Interviewer: The target is an H-NS histone family protein from Bradyrhizobium sp. LHD-71: MNRQDLTRLSTDELWKIHEVVAEILASRILIEKQALDSKLSLLQQKGFSHNESSAPKSAGKREKRKYAKVLQKYRNPQDHSQTWSGRGKQPHWVAKLLKSGLKLDDLIIPQYRKMMKKAA

The starting antibody Fv, numbered sequentially along each chain, is: VH: QVQLVQSGGGLVQPGGSLRVSCAASGFALLLYNMDWVRQAPGKGFEWVGRSRVIRLMVTTEYAASVRGRFTISRHTSEDLLYLELNTVKTEDTAVYFCARPPKPALPPSDDEGIFDIWGQGTMVTVSS VL: DIQMTQSPSSVSASVGDRVIITCRASQGIYDALAWYQQKPGRAPRLLIYDADKLQSGVPSRFSGRGSGTEFTLTINSLQPEDFATYYCQQNFDTTVTFGGGTKVEIK

In silico complex, binder last:
Amino acid sequence: MNRQDLTRLSTDELWKIHEVVAEILASRILIEKQALDSKLSLLQQKGFSHNESSAPKSAGKREKRKYAKVLQKYRNPQDHSQTWSGRGKQPHWVAKLLKSGLKLDDLIIPQYRKMMKKAA
Amino acid sequence: QVQLVQSGGGLVQPGGSLRVSCAASGFALLLYNMDWVRQAPGKGFEWVGRSRVIRLMVTTEYAASVRGRFTISRHTSEDLLYLELNTVKTEDTAVYFCARPPKPALPPSDDEGIFDIWGQGTMVTVSS
Amino acid sequence: DIQMTQSPSSVSASVGDRVIITCRASQGIYDALAWYQQKPGRAPRLLIYDADKLQSGVPSRFSGRGSGTEFTLTINSLQPEDFATYYCQQNFDTTVTFGGGTKVEIK
């Protein structure tokens, strides 16, 4: 996107882009802050494991069927073979896209979104 | 006024290449998902592919029948959408339409795959 | 891919007739269905989206019904300008698919 793209936009269109840019910038600044906080912690050598763990309460022990297909919620828009149910450990491809400025909502499979709207 | 004006196309030999263009006016192309849909003579419609916008990132996706042979691209400063047809087959003979959904891709919407604005269509004929 | 089956393939009708076109999906698609009108040599025109919602500028004689796998388009009082081919299309899947079309002809 270049300057000619921006000067041709209506005020409303330009406002929408402004909001997206602000959200991307905020996400990137947060990631940078977290990286700097980690480096600062190492320099201070305080042995930071302030583990403020909330004790997990007993959850339902429902056993998941091994062979049942788990419904996929998220998909890599650049490689549709990479999907994630939203459960368990976050895949590396998800973390990479979030680091680039995308949000988890941006990765929701449209089919999944429609299913959730109808179930409500 | 919102419209899509197409150009390009024509006659091409099997194995050849050509490009179909789609010019957007009355809206900013960079804010919208855009699709290509084709209609073989006397037949129904087949989806070809989509150029998707996700927070200003552009991705593309294709029907299995054309994946690896066709390329969708944008020239956003000129509000142009392209379909490049490579290694064409006789079964690629069709009228090709570009199409736009009702709402922009920002914020995300479930209007994907619904088309209220269509180009006029461009005939591509693949014959030896 | 989700297959869409339209019936009938054609219908002959007179001005003022009620015309009903059906569309069946090979799997449940909730209400993710659109209807289009196409005249020869022209691009399609969106009539109905989300199975039953009328697109802006479309006459109220057009209506859609259905959910799941079975859908209908109804033209309540056929007008001369309604002689065209009608297509259903699902947008539940990322890969959209269309019905085979129903040609509405003058009797």
């Amino acid at each position: 996107m270049n300057r000619q793209d921006l000067t041709r936009l209506s005020t409303d269109e330009l406002w929408k882009i402004h909001e997206v840019v602000a959200e991307i910038l905020a996400s990137r600044i947060l990631i940078e802050k977290q990286a700097l906080d980690s480096k600062l912690s190492l320099l201070q050598q305080k042995g930071f494991s302030h583990n403020e763990s909330s004790a997990p309460k007993s959850a339902g022990k429902r056993e998941k069927r091994k062979y049942a297909k788990v419904l996929q919620k998220y998909r890599n828009p650049q490689d549709h073979s990479q999907t994630w149910s939203g459960r368990g450990k976050q895949p590396h491809w998800v973390a990479k896209l979030l680091k680039s400025g995308l949000k988890l909502d941006d990765l929701i499979i449209p089919q999944y979104r429609k299913m959730m709207k109808k179930a409500a | 006024q919102v419209q899509l004006v197409q150009s390009g196309g024509g006659l091409v030999q099997p194995g050849g290449s050509l490009r179909v263009s789609c010019a957007a006016s009355g809206f900013a192309l960079l804010l919208y998902n855009m699709d290509w849909v084709r209609q073989a003579p006397g037949k129904g419609f087949e989806w070809v592919g989509r150029s998707r916008v996700i927070r200003l990132m552009v991705t593309t996706e294709y029907a299995a029948s054309v994946r690896g042979r066709f390329t969708i691209s944008r020239h956003t400063s000129e509000d142009l959408l392209y379909l490049e047809l490579n290694t064409v087959k006789t079964e690629d003979t069709a009228v090709y339409f570009c199409a736009r959904p009702p709402k922009p891709a920002l914020p995300p919407s479930d209007d994907e795959g619904i088309f209220d604005i269509w180009g006029q269509g461009t005939m591509v004929t693949v014959s030896s | 891919d989700i297959q869409m089956t339209q019936s009938p393939s054609s219908v002959s009708a007179s001005v003022g007739d009620r015309v009903i076109i059906t569309c069946r999906a090979s799997q449940g698609i909730y209400d993710a269905l659109a209807w289009y009108q196409q005249k020869p040599g022209r691009a399609p025109r969106l009539l109905i989206y989300d199975a039953d919602k009328l697109q802006s500028g479309v006459p109220s004689r057009f209506s859609g019904r259905g959910s799941g796998t079975e859908f209908t388009l109804t033209i309540n009082s056929l007008q001369p300008e309604d002689f065209a081919t009608y297509y259903c299309q699902q947008n539940f899947d990322t890969t959209v698919t269309f019905g085979g079309g129903t040609k509405v002809e003058i009797k």

All structures and binding effects here are inferred by computation, not observed.

In the first trial, does heavy Ile54→Asp reduce binding?

Designer: Yes, predicted binding falls sharply. Heavy Ile54, in CDR-H2, rests against target Pro77, Leu102 and Asp106, whereas the variant has no reliable pose. Aspartate probably sacrifices nonpolar contact while setting one negative charge beside another.

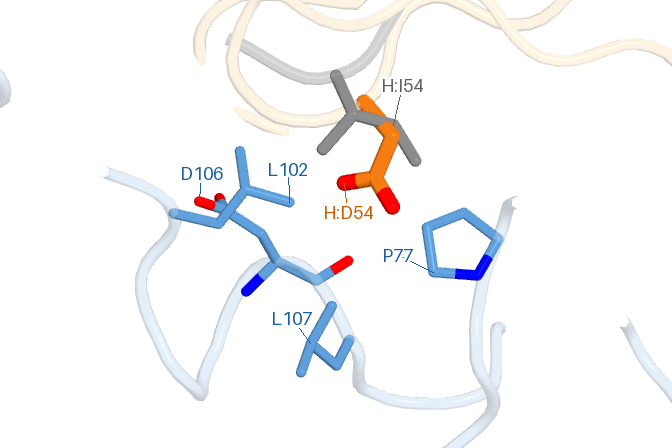
Heavy Ile54→Asp overlaid on the earlier pose near target Pro77, Leu102 and Asp106, with the old side chain gray, the new orange and target residues blue. These views use one predicted model apiece and draw its polar contacts as dashes; the text goes by what most predictions agree on, which may be fewer bonds.

Interviewer: Would heavy Ile54→Asn + heavy Thr59→Gly weaken or strengthen the grip?

Designer: Greatly weaken it, by prediction, leaving the pose uncertain. Asparagine makes position 54 polar, and glycine removes the side chain that meets target Pro77 and Gln78. Either could be responsible.

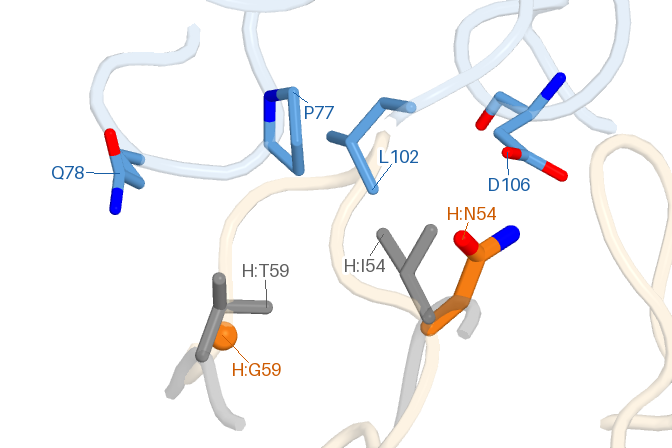
Heavy Ile54→Asn + heavy Thr59→Gly overlaid on the earlier pose near target Pro77, Gln78, Leu102 and Asp106.

Interviewer: Predict which way heavy Arg55→Thr shifts affinity.

Designer: Steeply downward in the prediction, with no dependable pose. Heavy Arg55 lies along target Val20, Leu102 and Lys103 and forms salt bridges with Glu23 and Asp106. Threonine presumably lacks both the reach and the charge to replace it.

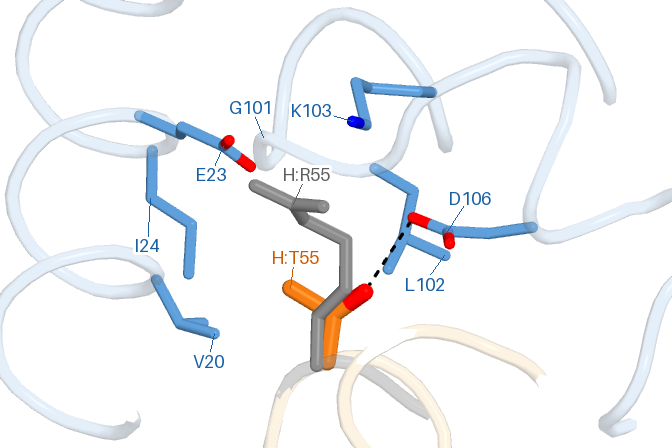
Heavy Arg55→Thr with target Val20, Glu23, Leu102 and Asp106.

Interviewer: Does heavy Ile54→Phe + heavy Leu56→Val reduce binding?

Designer: Yes, computed binding drops heavily and the placement becomes uncertain. Both positions stay hydrophobic, so shape may matter. The ring could crowd position 54, or valine could fall short of target Met1 and Val20, which heavy Leu56 touches.

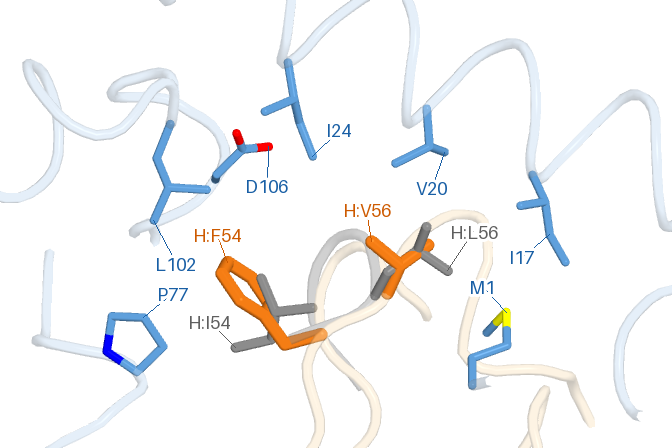
Heavy Ile54→Phe + heavy Leu56→Val with target Met1, Val20, Pro77 and Leu102.

Interviewer: Does heavy Met57→Arg loosen or tighten the grip?

Designer: It loosens the modelled grip, and no clear pose emerges. Heavy Met57 leans on the target loop at Pro77 and Gln78, which may suit a flexible neutral chain better than a charged one.

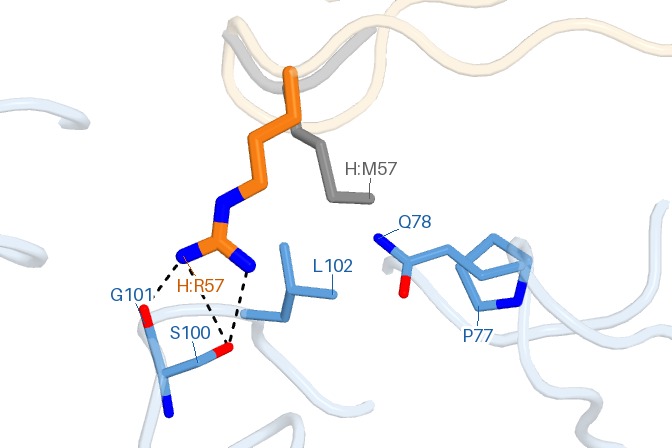
Heavy Met57→Arg with target Pro77, Gln78 and Leu102.

Interviewer: Predict the effect of heavy Arg55→Val + light Asp50→Thr on affinity.

Designer: Expected affinity falls a long way, without a trustworthy pose. Light Asp50, in CDR-L2, has no consistent target contact, while valine cannot make the salt bridges of heavy Arg55. That points toward position 55, though this trial cannot separate the two.

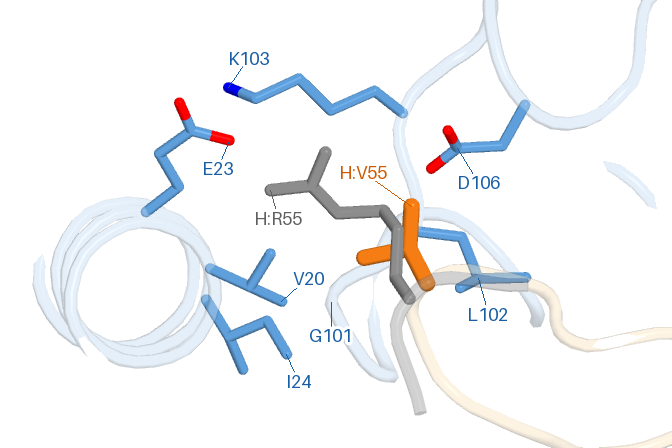
Heavy Arg55→Val overlaid on the earlier pose near target Val20, Glu23 and Asp106.

Interviewer: Does heavy Leu31→Val + heavy Ile54→Thr reduce binding?

Designer: Yes, predicted binding declines and the pose is unresolved. Heavy Leu31, in CDR-H1, covers Glu13 and Ile17 on a target helix. Both replacements are smaller, so either may leave a gap.

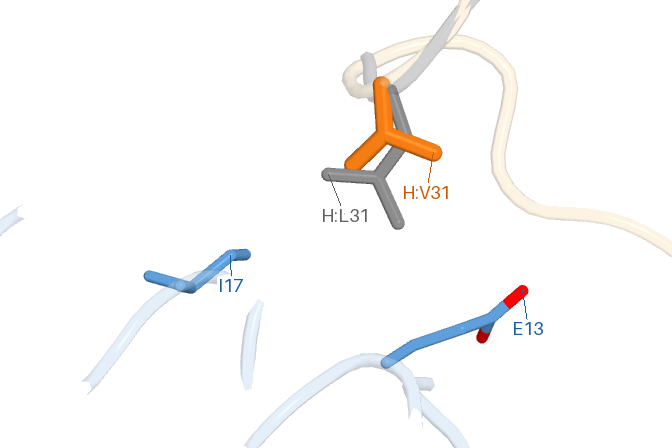
Heavy Leu31→Val overlaid on the earlier pose near target Glu13 and Ile17.

Interviewer: Would heavy Pro104→Glu + heavy Pro107→Trp weaken or strengthen the grip?

Designer: Strengthen it, by prediction, and the pair becomes the best design so far. In CDR-H3, heavy Pro104 only grazes target Lys16, whereas glutamate lies against it and forms a salt bridge. Heavy Pro107 has no stable contact, whereas tryptophan reaches target Glu23.

Nearby, heavy Leu106 gains target Lys16 and heavy Pro108 gains Arg113, while heavy Asp110 and Glu112 lose their packing against Lys114 and Pro110, respectively. Charge pairing and added surface may both help, but neither is tested alone.

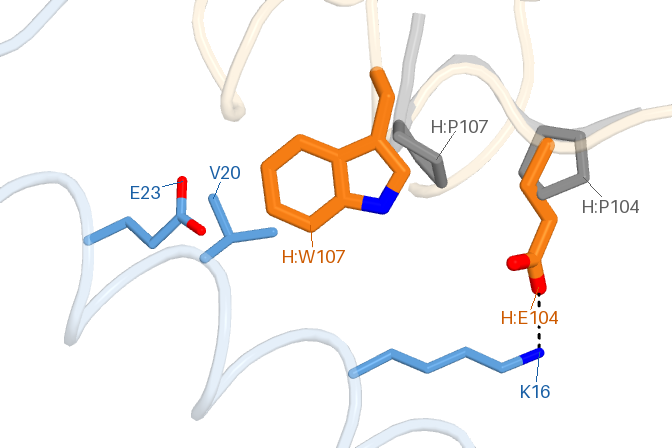
Heavy Pro104→Glu + heavy Pro107→Trp with target Lys16, Val20 and Glu23.

Interviewer: On that design, predict which way light Phe92→Tyr shifts affinity.

Designer: Downward, in the model. Light Phe92, in CDR-L3, touches target Gln111, Lys114 and Met115. Tyrosine keeps the first two but loses the methionine, perhaps because its hydroxyl suits that nonpolar neighbor less. Heavy Leu30 also loses target Ile17, so the cost may not be local.

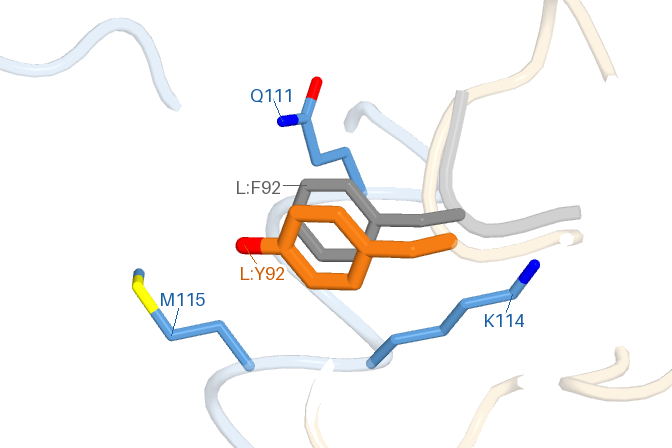
Light Phe92→Tyr with target Gln111, Lys114 and Met115.

Interviewer: Does heavy Arg55→Lys reduce binding?

Designer: No, predicted binding increases, and the change is kept. Lysine preserves both salt bridges and the contacts with target Val20, Ile24 and Leu102, but no longer sits close to the positive Lys103. Relief of that repulsion plausibly outweighs two contacts lost elsewhere, heavy Ile54 with target Asp106 and heavy Pro108 with target Arg113.

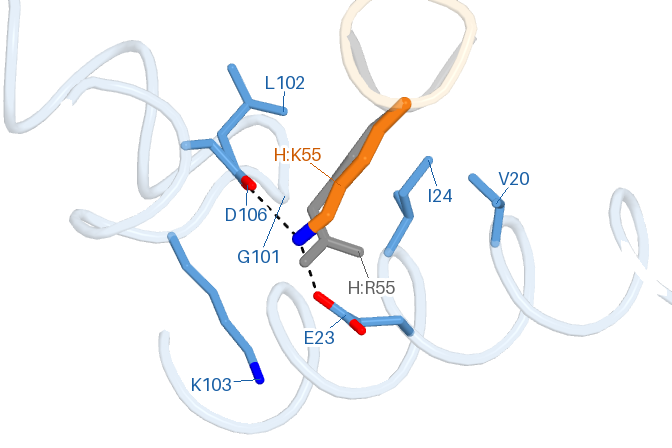
Heavy Arg55→Lys with target Glu23, Lys103 and Asp106.

Interviewer: With that lysine present, does light Phe92→Tyr weaken or strengthen the grip?

Designer: Neither; the computed grip is essentially unchanged, and phenylalanine stays. Tyrosine again keeps target Gln111 and Lys114 and loses Met115, so that loss alone cannot explain the earlier decline.

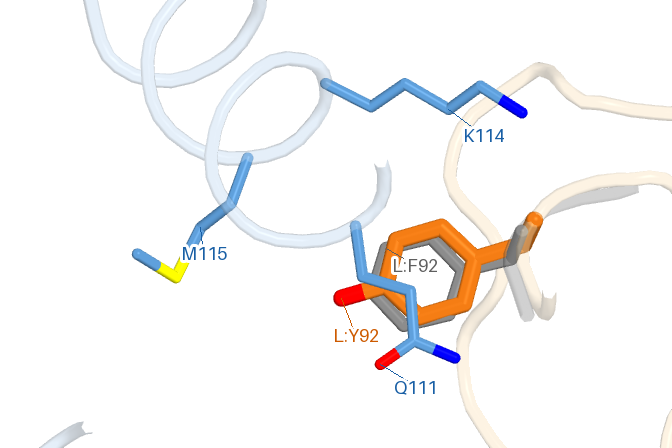
Light Phe92→Tyr with target Gln111, Lys114 and Met115.

Interviewer: Predict how heavy Phe27→Tyr shifts affinity.

Designer: Expected affinity stays about level, and the change is not kept. Either ring at this CDR-H1 position merely brushes target Glu13, so the hydroxyl seems to have little to work with.

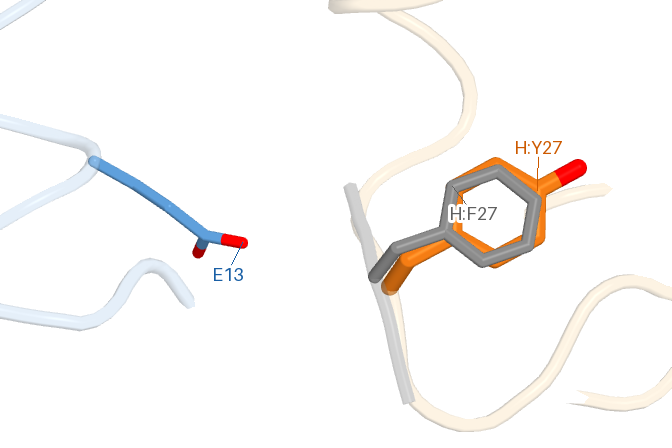
Heavy Phe27→Tyr with target Glu13.

Interviewer: Does light Asn91→Tyr reduce binding?

Designer: No, predicted binding holds, and asparagine stays. Both residues make a backbone hydrogen bond with target Lys114, which may explain the tolerance. Light Phe92 gains one to the same lysine, without evident benefit.

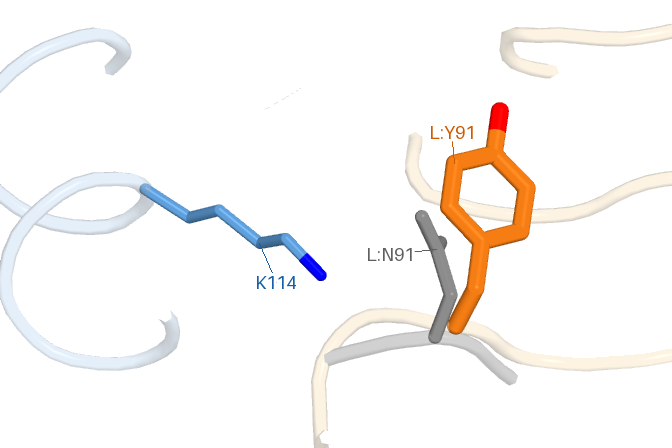
Light Asn91→Tyr with target Lys114.

Interviewer: Would heavy Asp110→Lys + light Phe92→Tyr weaken or strengthen the grip?

Designer: Weaken it severely, by prediction, with no convincing pose. Heavy Asp110 forms a salt bridge with target Lys117, and lysine would turn that attraction into repulsion. The tyrosine alone is about neutral on this design, so the charge reversal is the likely cause.

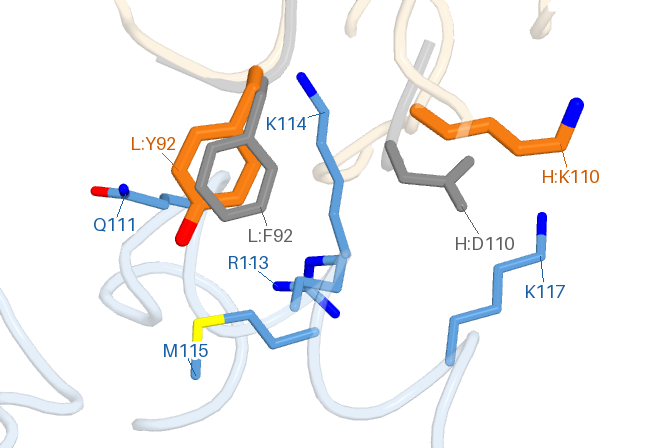
Heavy Asp110→Lys + light Phe92→Tyr overlaid on the earlier pose near target Lys114, Met115 and Lys117.

Interviewer: Predict which way heavy Ala105→Gly + light Thr94→Asp shifts affinity.

Designer: Upward in the prediction, and both changes carry forward. Light position 94 trades threonine's contact with target Pro110 for a salt bridge to Arg75. Heavy position 105 has no lasting contact either way. Heavy Ile54 loses target Pro77, and heavy Pro108 loses target Asp105. The new charge pair is a plausible explanation, but glycine's flexibility could also contribute.

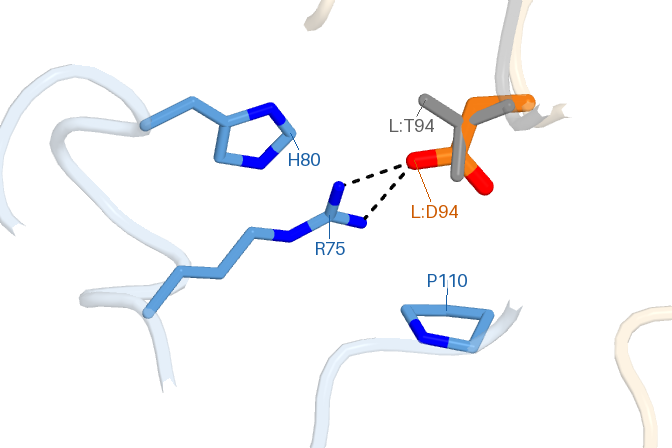
Light Thr94→Asp with target Arg75, His80 and Pro110.

Interviewer: Does heavy Ile54→Leu reduce binding?

Designer: No, modelled binding improves, giving a new best design so far. Isoleucine by now scarcely reaches target Asp106, whereas leucine settles against it. Heavy Leu30 also regains target Ile17, though heavy Leu106 loses Lys16. Leucine keeps the size and nonpolar character but branches farther from the backbone, which apparently fits better.

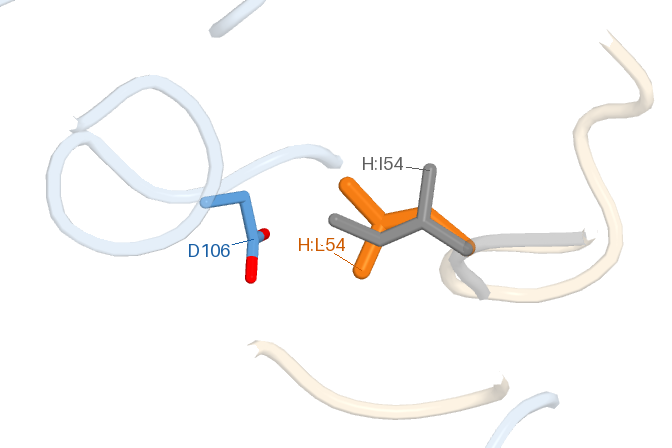
Heavy Ile54→Leu with target Asp106.

Interviewer: Does heavy Leu31→Val alone weaken or strengthen the grip?

Designer: It weakens the predicted grip, so leucine stays. Valine keeps target Ile17 but loses Glu13, probably because it is shorter. Heavy Leu30 also loses target Asp5 and Ile17, and heavy Glu112 loses a backbone hydrogen bond with Lys114. A new backbone bond from heavy Ala28 to target Glu13 and renewed contact between heavy Leu106 and Lys16 do not appear to compensate.

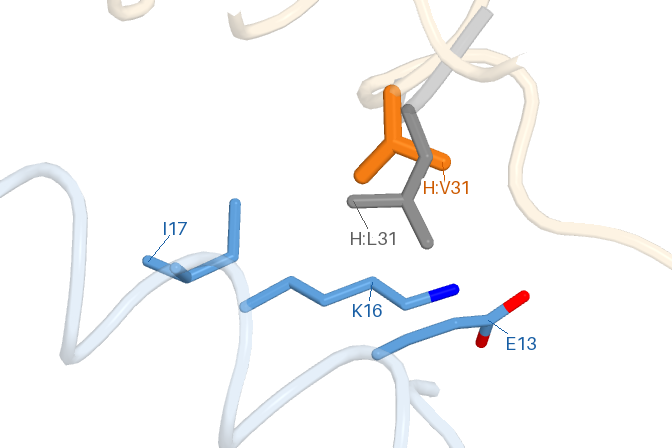
Heavy Leu31→Val with target Glu13, Lys16 and Ile17.

Interviewer: Which design is best overall?

Designer: The one carrying heavy Ile54→Leu + Arg55→Lys + Pro104→Glu + Ala105→Gly + Pro107→Trp, together with light Thr94→Asp. It is predicted to bind far better than the start, with a confidently modelled interface.

Its sequence is: VH: QVQLVQSGGGLVQPGGSLRVSCAASGFALLLYNMDWVRQAPGKGFEWVGRSRVLKLMVTTEYAASVRGRFTISRHTSEDLLYLELNTVKTEDTAVYFCARPPKEGLWPSDDEGIFDIWGQGTMVTVSS VL: DIQMTQSPSSVSASVGDRVIITCRASQGIYDALAWYQQKPGRAPRLLIYDADKLQSGVPSRFSGRGSGTEFTLTINSLQPEDFATYYCQQNFDDTVTFGGGTKVEIK

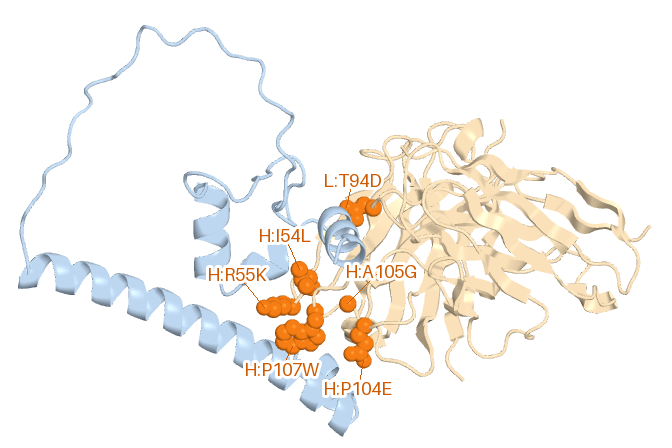
The final complex, with the target pale blue, the binder pale orange and side chains that differ from the start as orange spheres.

Interviewer: What does this target want from a binder?

Designer: The predictions favor well-fitted nonpolar side chains flanked by complementary charges. In CDR-H2, that means leucine at heavy 54, methionine over arginine at 57, and a long positive residue at 55, preferably lysine, bridging target Glu23 and Asp106. Heavy leucines 30, 31 and 56 cover the target surface around Met1, Ile17 and Val20, while light Phe92 meets Met115.

The favored design also places acids opposite the target's bases: heavy Glu104 at Lys16, heavy Asp110 at Lys117 and light Asp94 at Arg75. Heavy Trp107 adds broad contact with target Glu19, Val20 and Glu23. The gains involving heavy 104, heavy 107 and light 94 come only from paired changes.

The predictions argue against aspartate at heavy 54, short neutral residues at heavy 55, shortening heavy 31 and a positive charge at heavy 110. Tyrosine at heavy 27, light 91 or light 92 brings no predicted gain.